User: The target is the bacterial putative endopeptidase p60: MGRLGAQGLCDICTPVSPADVRPGDLVFFEHTYDTDGVSHVGIYVGNGMMLAAGDPIGYSNLNTSYWQSHFYTFGRLPNP
The starting nanobody is: QVQLVESGGGLVQAGGSLRLSCAASESISSLYVMGWFRQAPGPEREFVATIILRNGRLYYRNSVKGRFTISRDNAKNTVYLQMNNMKPEDTAVYYCAAVKKGLFVTLENFDYWGQGTQVTVSS

Here is the predicted structure of the unmutated complex.
């Protein structure tokens, strides 16, 4: 897999219901900056937390109004 | 605090249709996710359909895709499950469930559940 933008990575995932999400699934967000479509991605690690690439890399609590207002979908990569 | 009341269950013949309703005690705009789950005889409750209320995204269990439709009516604070072309394996108690805003949606955060409505599909 080459370098994909967040939208590109989302496009190769199967959408996952919040009721079915598991640690290791990806979480995608929109409008975290001025762009059309998916703008941010993290790895869901369970218990409402994600690990997102950033500077620095860190854990984020998804139970905030910011992440809820930008939530797009969970996604699962096609390969186990 | 949030109360969910299911209705519309009953007996239906295979190939038939039912529409379930889930009325919420407060505006569904204060909820983040609503969904339908079901439990047949056996240990596990399984996801059927969910809707993200902010962005309208819909999700379905693969076995019901194309047959079931989740929808909402904000004015009535109600979410629906339209079940078409029903099969005996759809027989279960159906539950409405919700995640309130301020909690991120995961399986563990569905804190509000209805009491359930029985759906039975005869062959």
């Amino acid at each position: 897999m080459g370098r994909l933008g967040a939208q590109g990575l989302c496009d190769i995932c199967t959408p996952v219901s919040p009721a079915d999400v598991r640690p290791g699934d990806l979480v995608f967000f929109e409008h975290t900056y001025d762009t059309d479509g998916v703008s941010h991605v993290g790895i869901y690690v369970g218990n409402g937390m994600m690990l997102a690439a950033g500077d620095p890399i860190g854990y984020s609590n998804l139970n905030t109004s910011y992440w809820q207002s930008h939530f797009y979908t969970f996604g699962r990569l096609p390969n186990p | 605090q949030v109360q969910l009341v299911e209705s519309g269950g009953g007996l239906v013949q295979a190939g038939g249709s039912l529409r379930l309703s889930c009325a919420a005690s407060e505006s569904i705009s204060s909820l983040y996710v609503m969904g339908w789950f079901r439990q047949a005889p056996g240990p596990e409750r399984e996801f059927v359909a969910t809707i993200i209320l902010r962005n309208g995204r819909l999700y379905y269990r693969n076995s019901v895709k194309g047959r079931f439709t989740i929808s909402r009516d904000n004015a009535k604070n109600t979410v629906y499950l339209q079940m078409n072309n029903m099969k005996p394996e759809d027989t279960a108690v159906y539950y409405c469930a919700a995640v309130k805003k301020g909690l991120f949606v995961t399986l563990e955060n569905f804190d509000y559940w209805g009491q359930g409505t029985q759906v039975t599909v005869s062959s």

Expert: All structures and binding effects here are computed predictions, not measurements.

User: Numbering sequentially along each chain, what's the effect on binding of the nanobody substitutions leucine 103 to threonine and leucine 107 to serine?

Expert: Neutral, as predicted. Ser107 keeps leucine's contact with target Ala19 and adds hydrogen bonds to the backbone of target Pro18 and Val21, while the Thr103 backbone bonds to target Gln68. The added bonds bring no clear gain, so the starting design remains the incumbent.

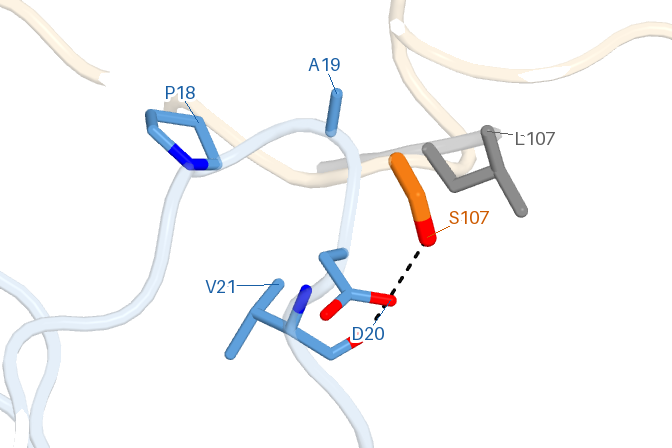
Leucine 107 to serine beside target Pro18, Ala19 and Val21, with the old side chain gray, the new one orange and target residues blue. In every panel, a dashed line is a polar contact in that particular model; some don't hold up in repeat predictions, and the text doesn't count them.

User: Classify the variant with arginine 54 to valine, phenylalanine 104 to threonine and leucine 107 to glutamate as affinity-enhancing, affinity-reducing or neutral.

Expert: Affinity-reducing, by prediction, and it cannot be placed reliably. In the incumbent, which stays, Arg54 forms a salt bridge with target Glu30, and Phe104 nestles against target Leu62, Phe71 and Phe74. Losing either could plausibly hurt.

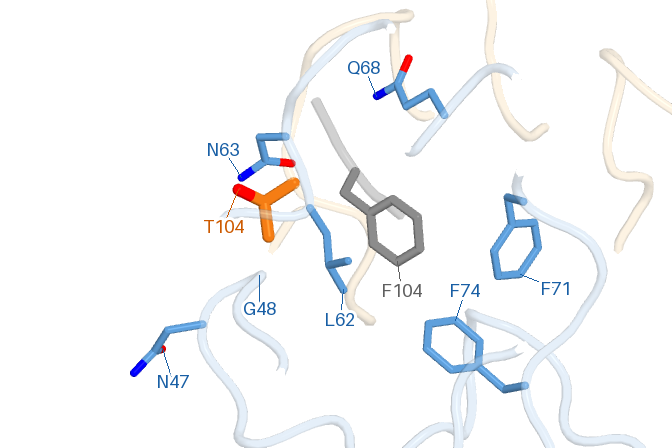
Phenylalanine 104 to threonine, overlaid on the earlier pose, near target Leu62, Phe71 and Phe74.

User: How's binding affected by valine 105 to proline with leucine 107 to serine?

Expert: Positively, in the prediction, making this the incumbent. Pro105 keeps valine's contact with target Pro18 and also reaches Phe71, while Ser107 adds a backbone-to-backbone bond with target Pro18. Binder Phe104 gains target Val27 and Phe29. Since Ser107 brings no gain in the first round's pairing, proline may be helping by stiffening CDR3.

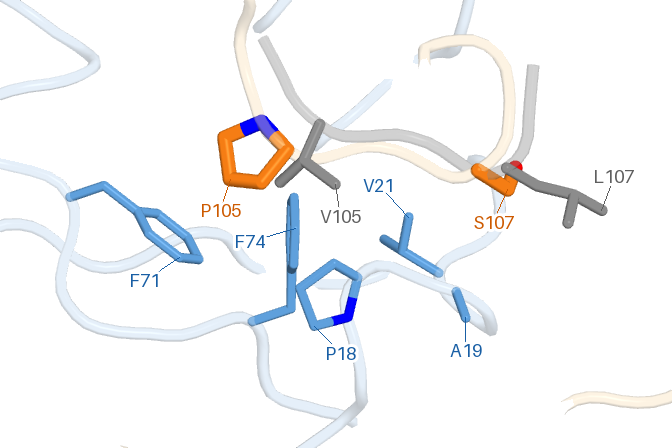
Valine 105 to proline and leucine 107 to serine, with target Pro18, Ala19 and Phe71.

User: If glycine 102 to glutamine and serine 107 to methionine were made, would binding suffer?

Expert: Yes, predicted binding would suffer badly, so the incumbent stays. Its Gly102 and Ser107 bond through their backbones to target Gln68 and Pro18, respectively. The variant has no dependable pose to show what becomes of those bonds.

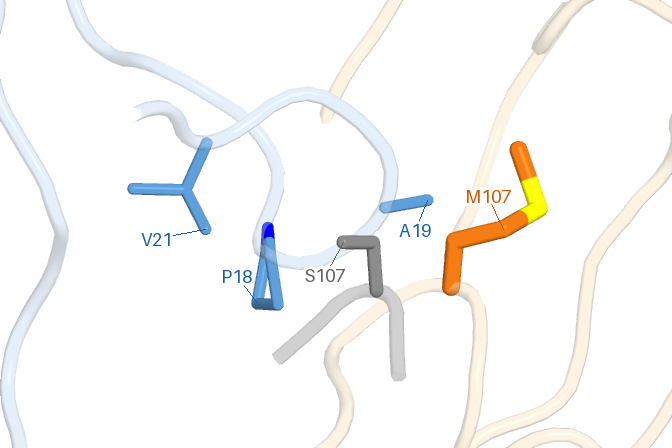
Serine 107 to methionine near target Pro18, Ala19 and Val21.

User: How does tyrosine 32 to serine with asparagine 55 to serine change affinity?

Expert: It probably lowers it, by prediction, and neither is kept. Tyr32 lies against target Gln68 and Phe71, whereas Asn55 only grazes target Tyr72. Losing the ring seems the likelier cost, though the variant's placement is uncertain.

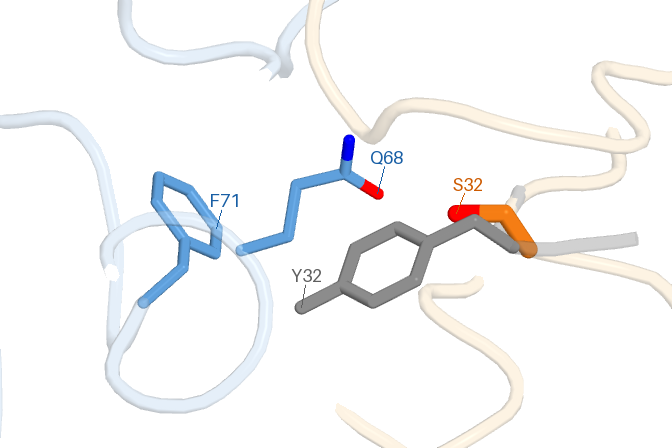
Tyrosine 32 to serine beside target Gln68 and Phe71.

User: What's the effect of glycine 102 to serine with leucine 103 to threonine?

Expert: Positive, as modelled, and both join the incumbent. Ser102 retains the backbone bond to target Gln68, while Thr103 loses the one leucine makes there and only skims the surface. These contacts don't explain the gain.

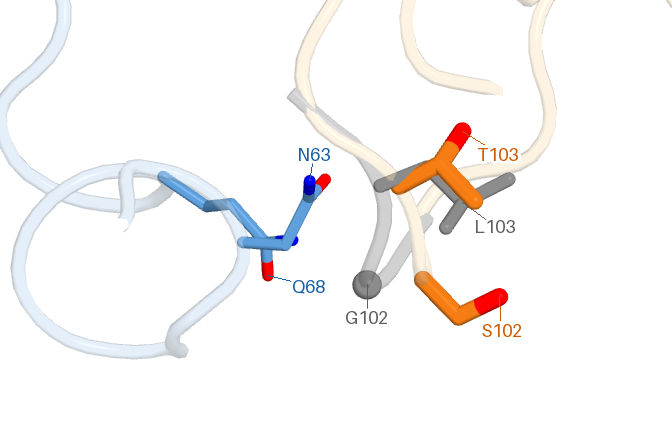
Glycine 102 to serine and leucine 103 to threonine, with target Asn63 and Gln68.

User: How would you classify tyrosine 32 to leucine with serine 107 to tryptophan?

Expert: Strongly affinity-reducing, by prediction, so both are dropped. Trp107 preserves serine's contacts with target Pro18 and Ala19. Leu32, however, loses tyrosine's packing against target Phe71 and its bond to target Gln68, suggesting that this CDR1 position needs an aromatic ring's reach.

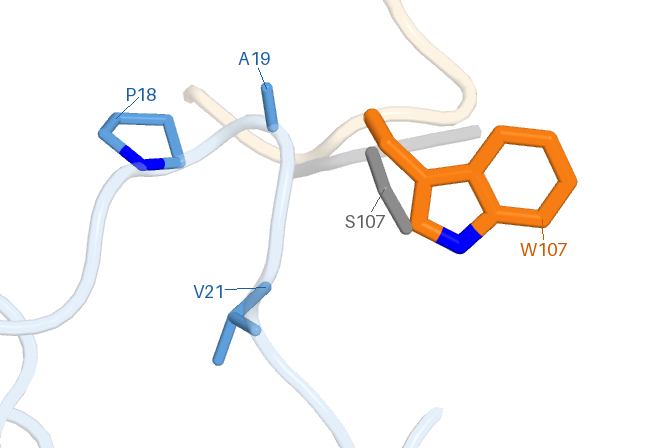
Serine 107 to tryptophan near target Pro18, Ala19 and Val21.

User: How's binding affected by arginine 57 to leucine with serine 107 to phenylalanine?

Expert: It isn't, really, in the prediction, and the incumbent stands. Leu57 still leans on target Tyr72 without arginine's hydrogen bond, and binder Arg54 loses its salt bridge to target Glu30. Phe107 keeps the backbone bond to target Pro18, so this position apparently can tolerate bulk.

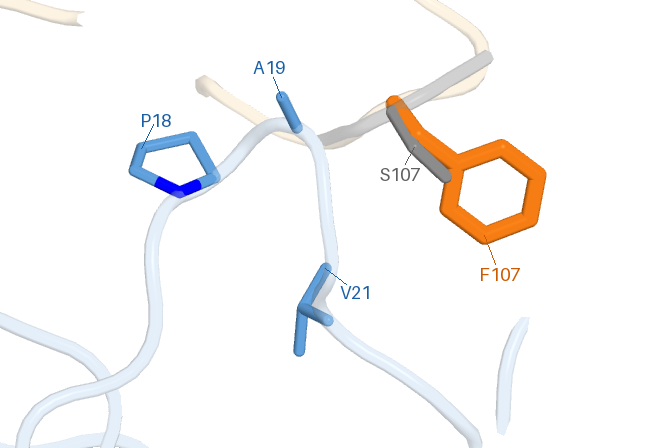
Serine 107 to phenylalanine near target Pro18, Ala19 and Val21.

User: Would binding suffer with asparagine 55 to valine and asparagine 109 to histidine?

Expert: Yes, a large loss is predicted, and neither is kept. Asn55 only brushes target Phe71 and Tyr72, as Asn109 does target Asn63, and neither replacement makes a lasting contact. Such faint contacts leave the loss unexplained.

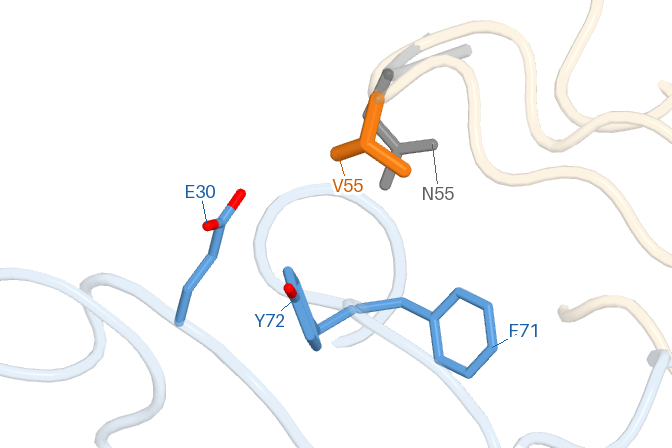
Asparagine 55 to valine near target Glu30, Phe71 and Tyr72.

User: How does tyrosine 32 to phenylalanine with asparagine 55 to serine change affinity?

Expert: It probably raises it, by prediction, giving a new incumbent. Phe32 gives up the hydrogen bond to target Gln68 but still packs against that residue and Phe71, while Ser55 makes no consistent contact. Ser55 also appears in the unfavorable Ser32 variant, which suggests the ring matters and its hydroxyl is dispensable.

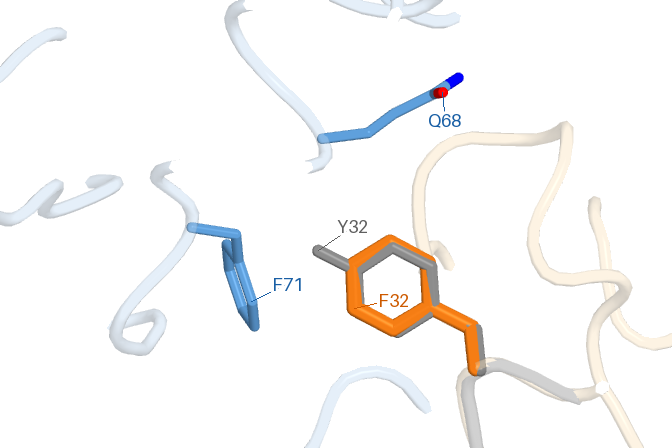
Tyrosine 32 to phenylalanine beside target Gln68 and Phe71.

User: What's the effect of threonine 103 to leucine, proline 105 to valine and serine 107 to leucine?

Expert: Negative, strongly so in the prediction, and the incumbent holds. With these reversions, Val105 leaves target Pro18 and Phe71, and Leu107 loses the bond to target Pro18. Binder Phe104 also parts from target Val27, Phe29 and Trp67, suggesting that CDR3 sits differently.

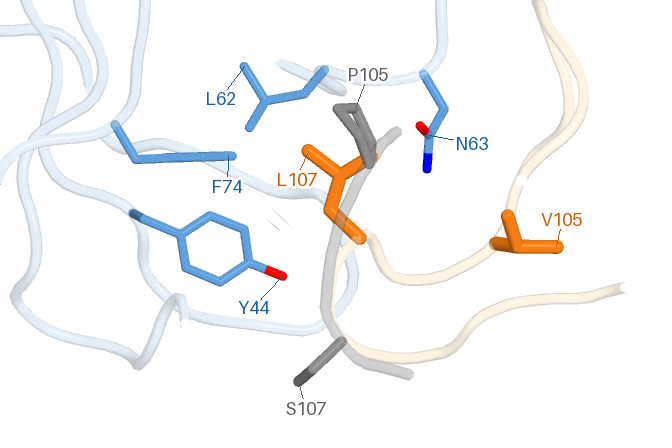
Serine 107 to leucine and proline 105 to valine, with the old binder overlaid on the new pose, near target Tyr44, Leu62 and Asn63.

User: Classify the variant with arginine 57 to histidine and phenylalanine 104 to leucine.

Expert: Strongly affinity-reducing, as computed, so it is set aside. His57 keeps packing against target Tyr72 and bonding to its backbone, but loses the side-chain bond. Leu104 gains target Tyr44 but loses Val27, Phe29, Trp67 and Gln68. Leucine probably underfills this largely hydrophobic pocket, though the round doesn't isolate it.

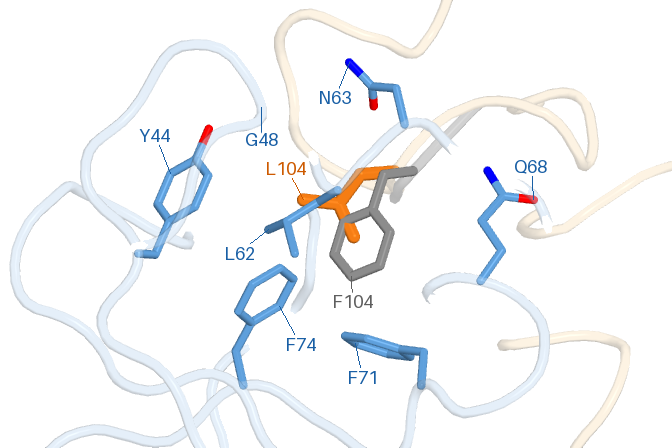
Phenylalanine 104 to leucine among target Tyr44, Leu62, Phe71 and Phe74.

User: How's binding affected by arginine 57 to glycine, serine 102 to glycine and proline 105 to tryptophan?

Expert: Very negatively, by prediction, and none is kept. Gly57 loses target Tyr72, while Gly102 still bonds to target Gln68. Trp105 trades target Phe71 for Val21, Asn63 and Phe74, and binder Phe104 loses target Val27, Phe29 and Trp67. The bulky indole may be levering its neighbor partly out of the pocket.

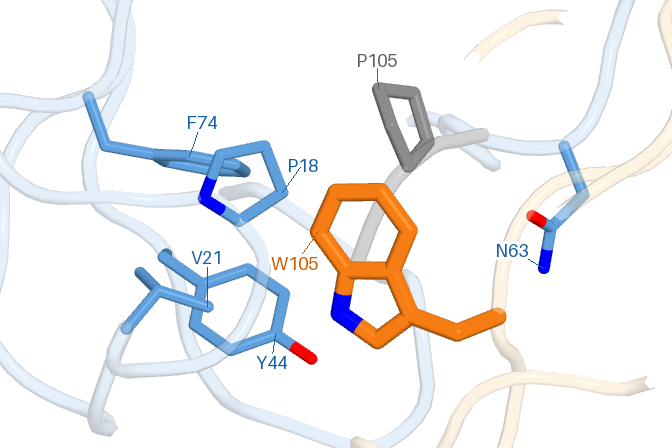
Proline 105 to tryptophan, with the old binder overlaid on the new pose, near target Pro18, Val21 and Phe74.

User: If phenylalanine 32 to tyrosine, proline 105 to tryptophan and serine 107 to glutamate were made, would binding suffer?

Expert: Yes, predicted binding would suffer greatly, leaving the incumbent in place. No trustworthy pose emerges. Disturbing the fit of Pro105 against target Pro18 and Phe71 is one possible cause, and placing Glu107 near target Asp20, a like charge, is another.

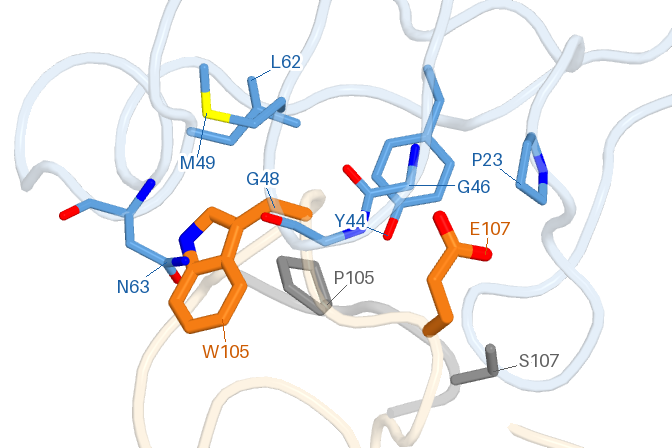
Proline 105 to tryptophan and serine 107 to glutamate, overlaid on the earlier pose, near target Tyr44, Leu62 and Asn63.

User: How does phenylalanine 32 to tyrosine with asparagine 109 to aspartate change affinity?

Expert: It probably lowers it sharply, by prediction, and the incumbent stays. The pose is unresolved. Tyr32 fits against target Gln68 and Phe71 in earlier incumbents, so suspicion falls on the new charge at 109, although Asn109 only grazes target Asn63.

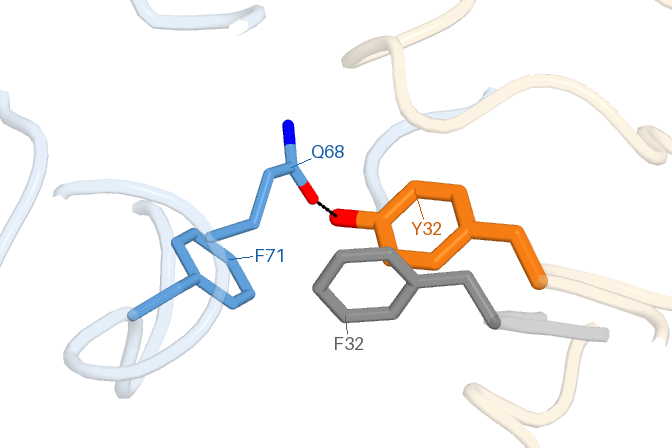
Phenylalanine 32 to tyrosine beside target Gln68 and Phe71.

User: What's the effect of isoleucine 52 to leucine, serine 102 to asparagine and phenylalanine 110 to tryptophan?

Expert: Positive, as predicted, and all three enter the incumbent. Leu52 in CDR2 keeps target Pro18 and adds Phe71, which binder Pro105 releases. Asn102 preserves the backbone bond to target Gln68, and Trp110 holds target Ala19 but loses Pro18. Leucine may span its hydrophobic patch better, but no substitution can be credited alone.

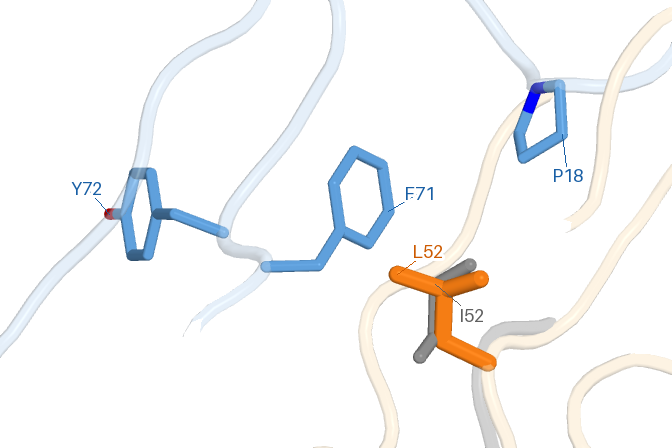
Isoleucine 52 to leucine near target Pro18, Phe71 and Tyr72.

User: How would you classify leucine 52 to tyrosine with tyrosine 59 to leucine?

Expert: Strongly affinity-reducing, as modelled, so neither carries forward. Tyr52 still meets target Pro18 and Phe71, but Leu59 loses target Pro18 and the hydrogen bond to Thr73. Binder Thr50 also loses its bond to target Ser17. Tyr59 seems to supply both a broad face and a polar tip that leucine lacks.

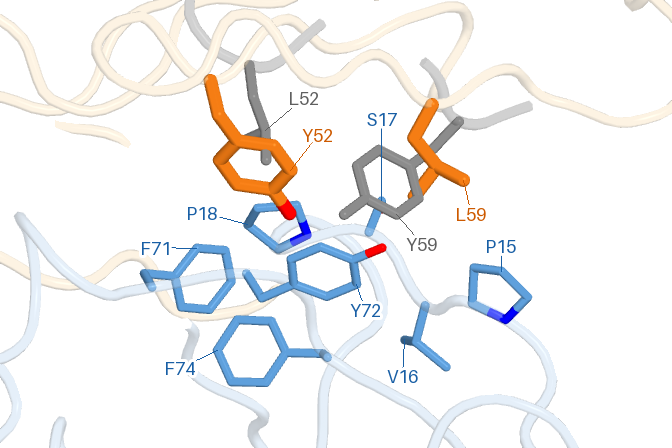
Tyrosine 59 to leucine and leucine 52 to tyrosine, with target Pro15 through Pro18 and Phe71.

User: How's binding affected by arginine 54 to lysine with tyrosine 59 to isoleucine?

Expert: Very negatively, in the prediction, and the incumbent holds. Lys54 bonds to the target backbone at Ser69 but no longer at Phe71. Ile59 loses target Pro15, Pro18 and Thr73. That again hints at a need for Tyr59, though lysine may share the blame.

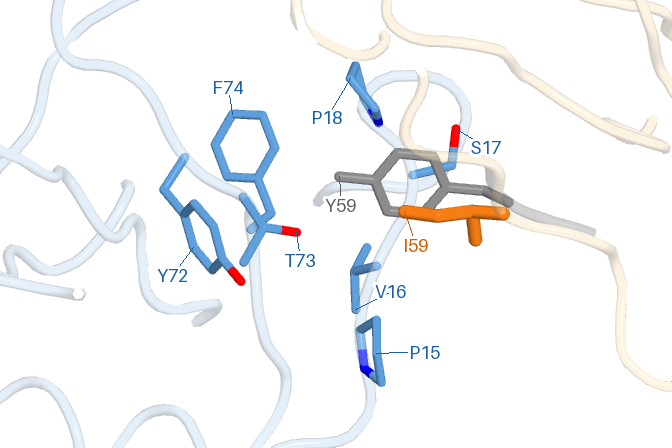
Tyrosine 59 to isoleucine near target Pro15 through Pro18 and Thr73.

User: Would binding suffer with lysine 101 to valine, asparagine 102 to serine and serine 107 to arginine?

Expert: Yes, it is expected to, and none is kept. Contacts from 101 and 102 to target Gln68 are unchanged. Arg107 keeps the bond to target Pro18, but loses Val21 and approaches target Arg22, where like charges may repel. Binder Glu108 also loses its bond to target Tyr44.

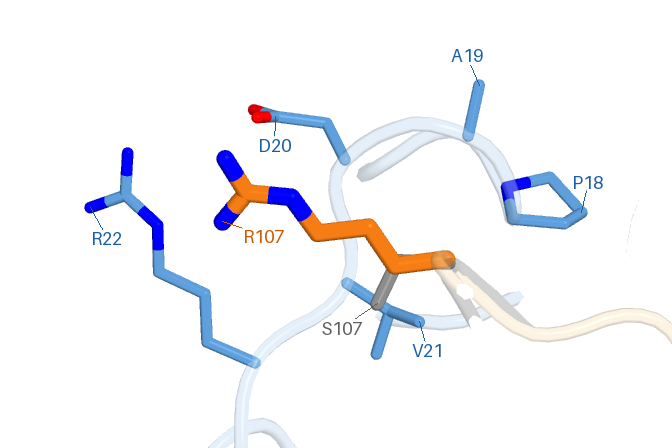
Serine 107 to arginine near target Pro18, Val21 and Arg22.

User: Which design is best overall?

Expert: The incumbent from round sixteen, predicted to bind far better than the start. It carries Phe32, Leu52, Ser55, Asn102, Thr103, Pro105, Ser107 and Trp110, and its interface is modelled with confidence.

Its sequence is: QVQLVESGGGLVQAGGSLRLSCAASESISSLFVMGWFRQAPGPEREFVATILLRSGRLYYRNSVKGRFTISRDNAKNTVYLQMNNMKPEDTAVYYCAAVKKNTFPTSENWDYWGQGTQVTVSS

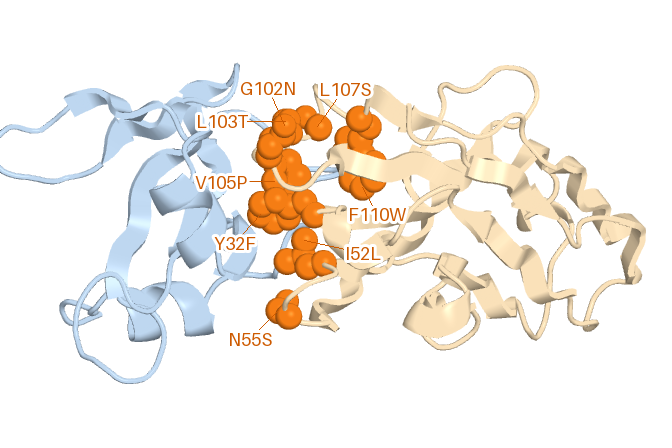
The final complex, with the target pale blue, the binder pale orange and side chains that differ from the start as orange spheres.

User: What does this target want from a binder?

Expert: The predictions favor aromatic anchors: Phe104 in the pocket around target Phe29, Leu62, Trp67, Phe71 and Phe74; Phe32 against target Gln68 and Phe71; and Tyr59 along target Pro15 through Pro18, bonding to Thr73. They favor compact hydrophobic residues, Leu52 and Pro105, on target Pro18, with binder Phe37, Phe47 and Trp110 around target Ala19. Hydrogen bonds complete the fit, from Arg54 to the target backbone at Ser69 and Phe71, and from Ser107 at Pro18 and Val21.

They disfavor removing the rings at binder positions 32, 59 and 104, putting tryptophan at 105 or a charge at 107, and replacing Asn109. Because every round combines substitutions, each of these preferences remains an inference.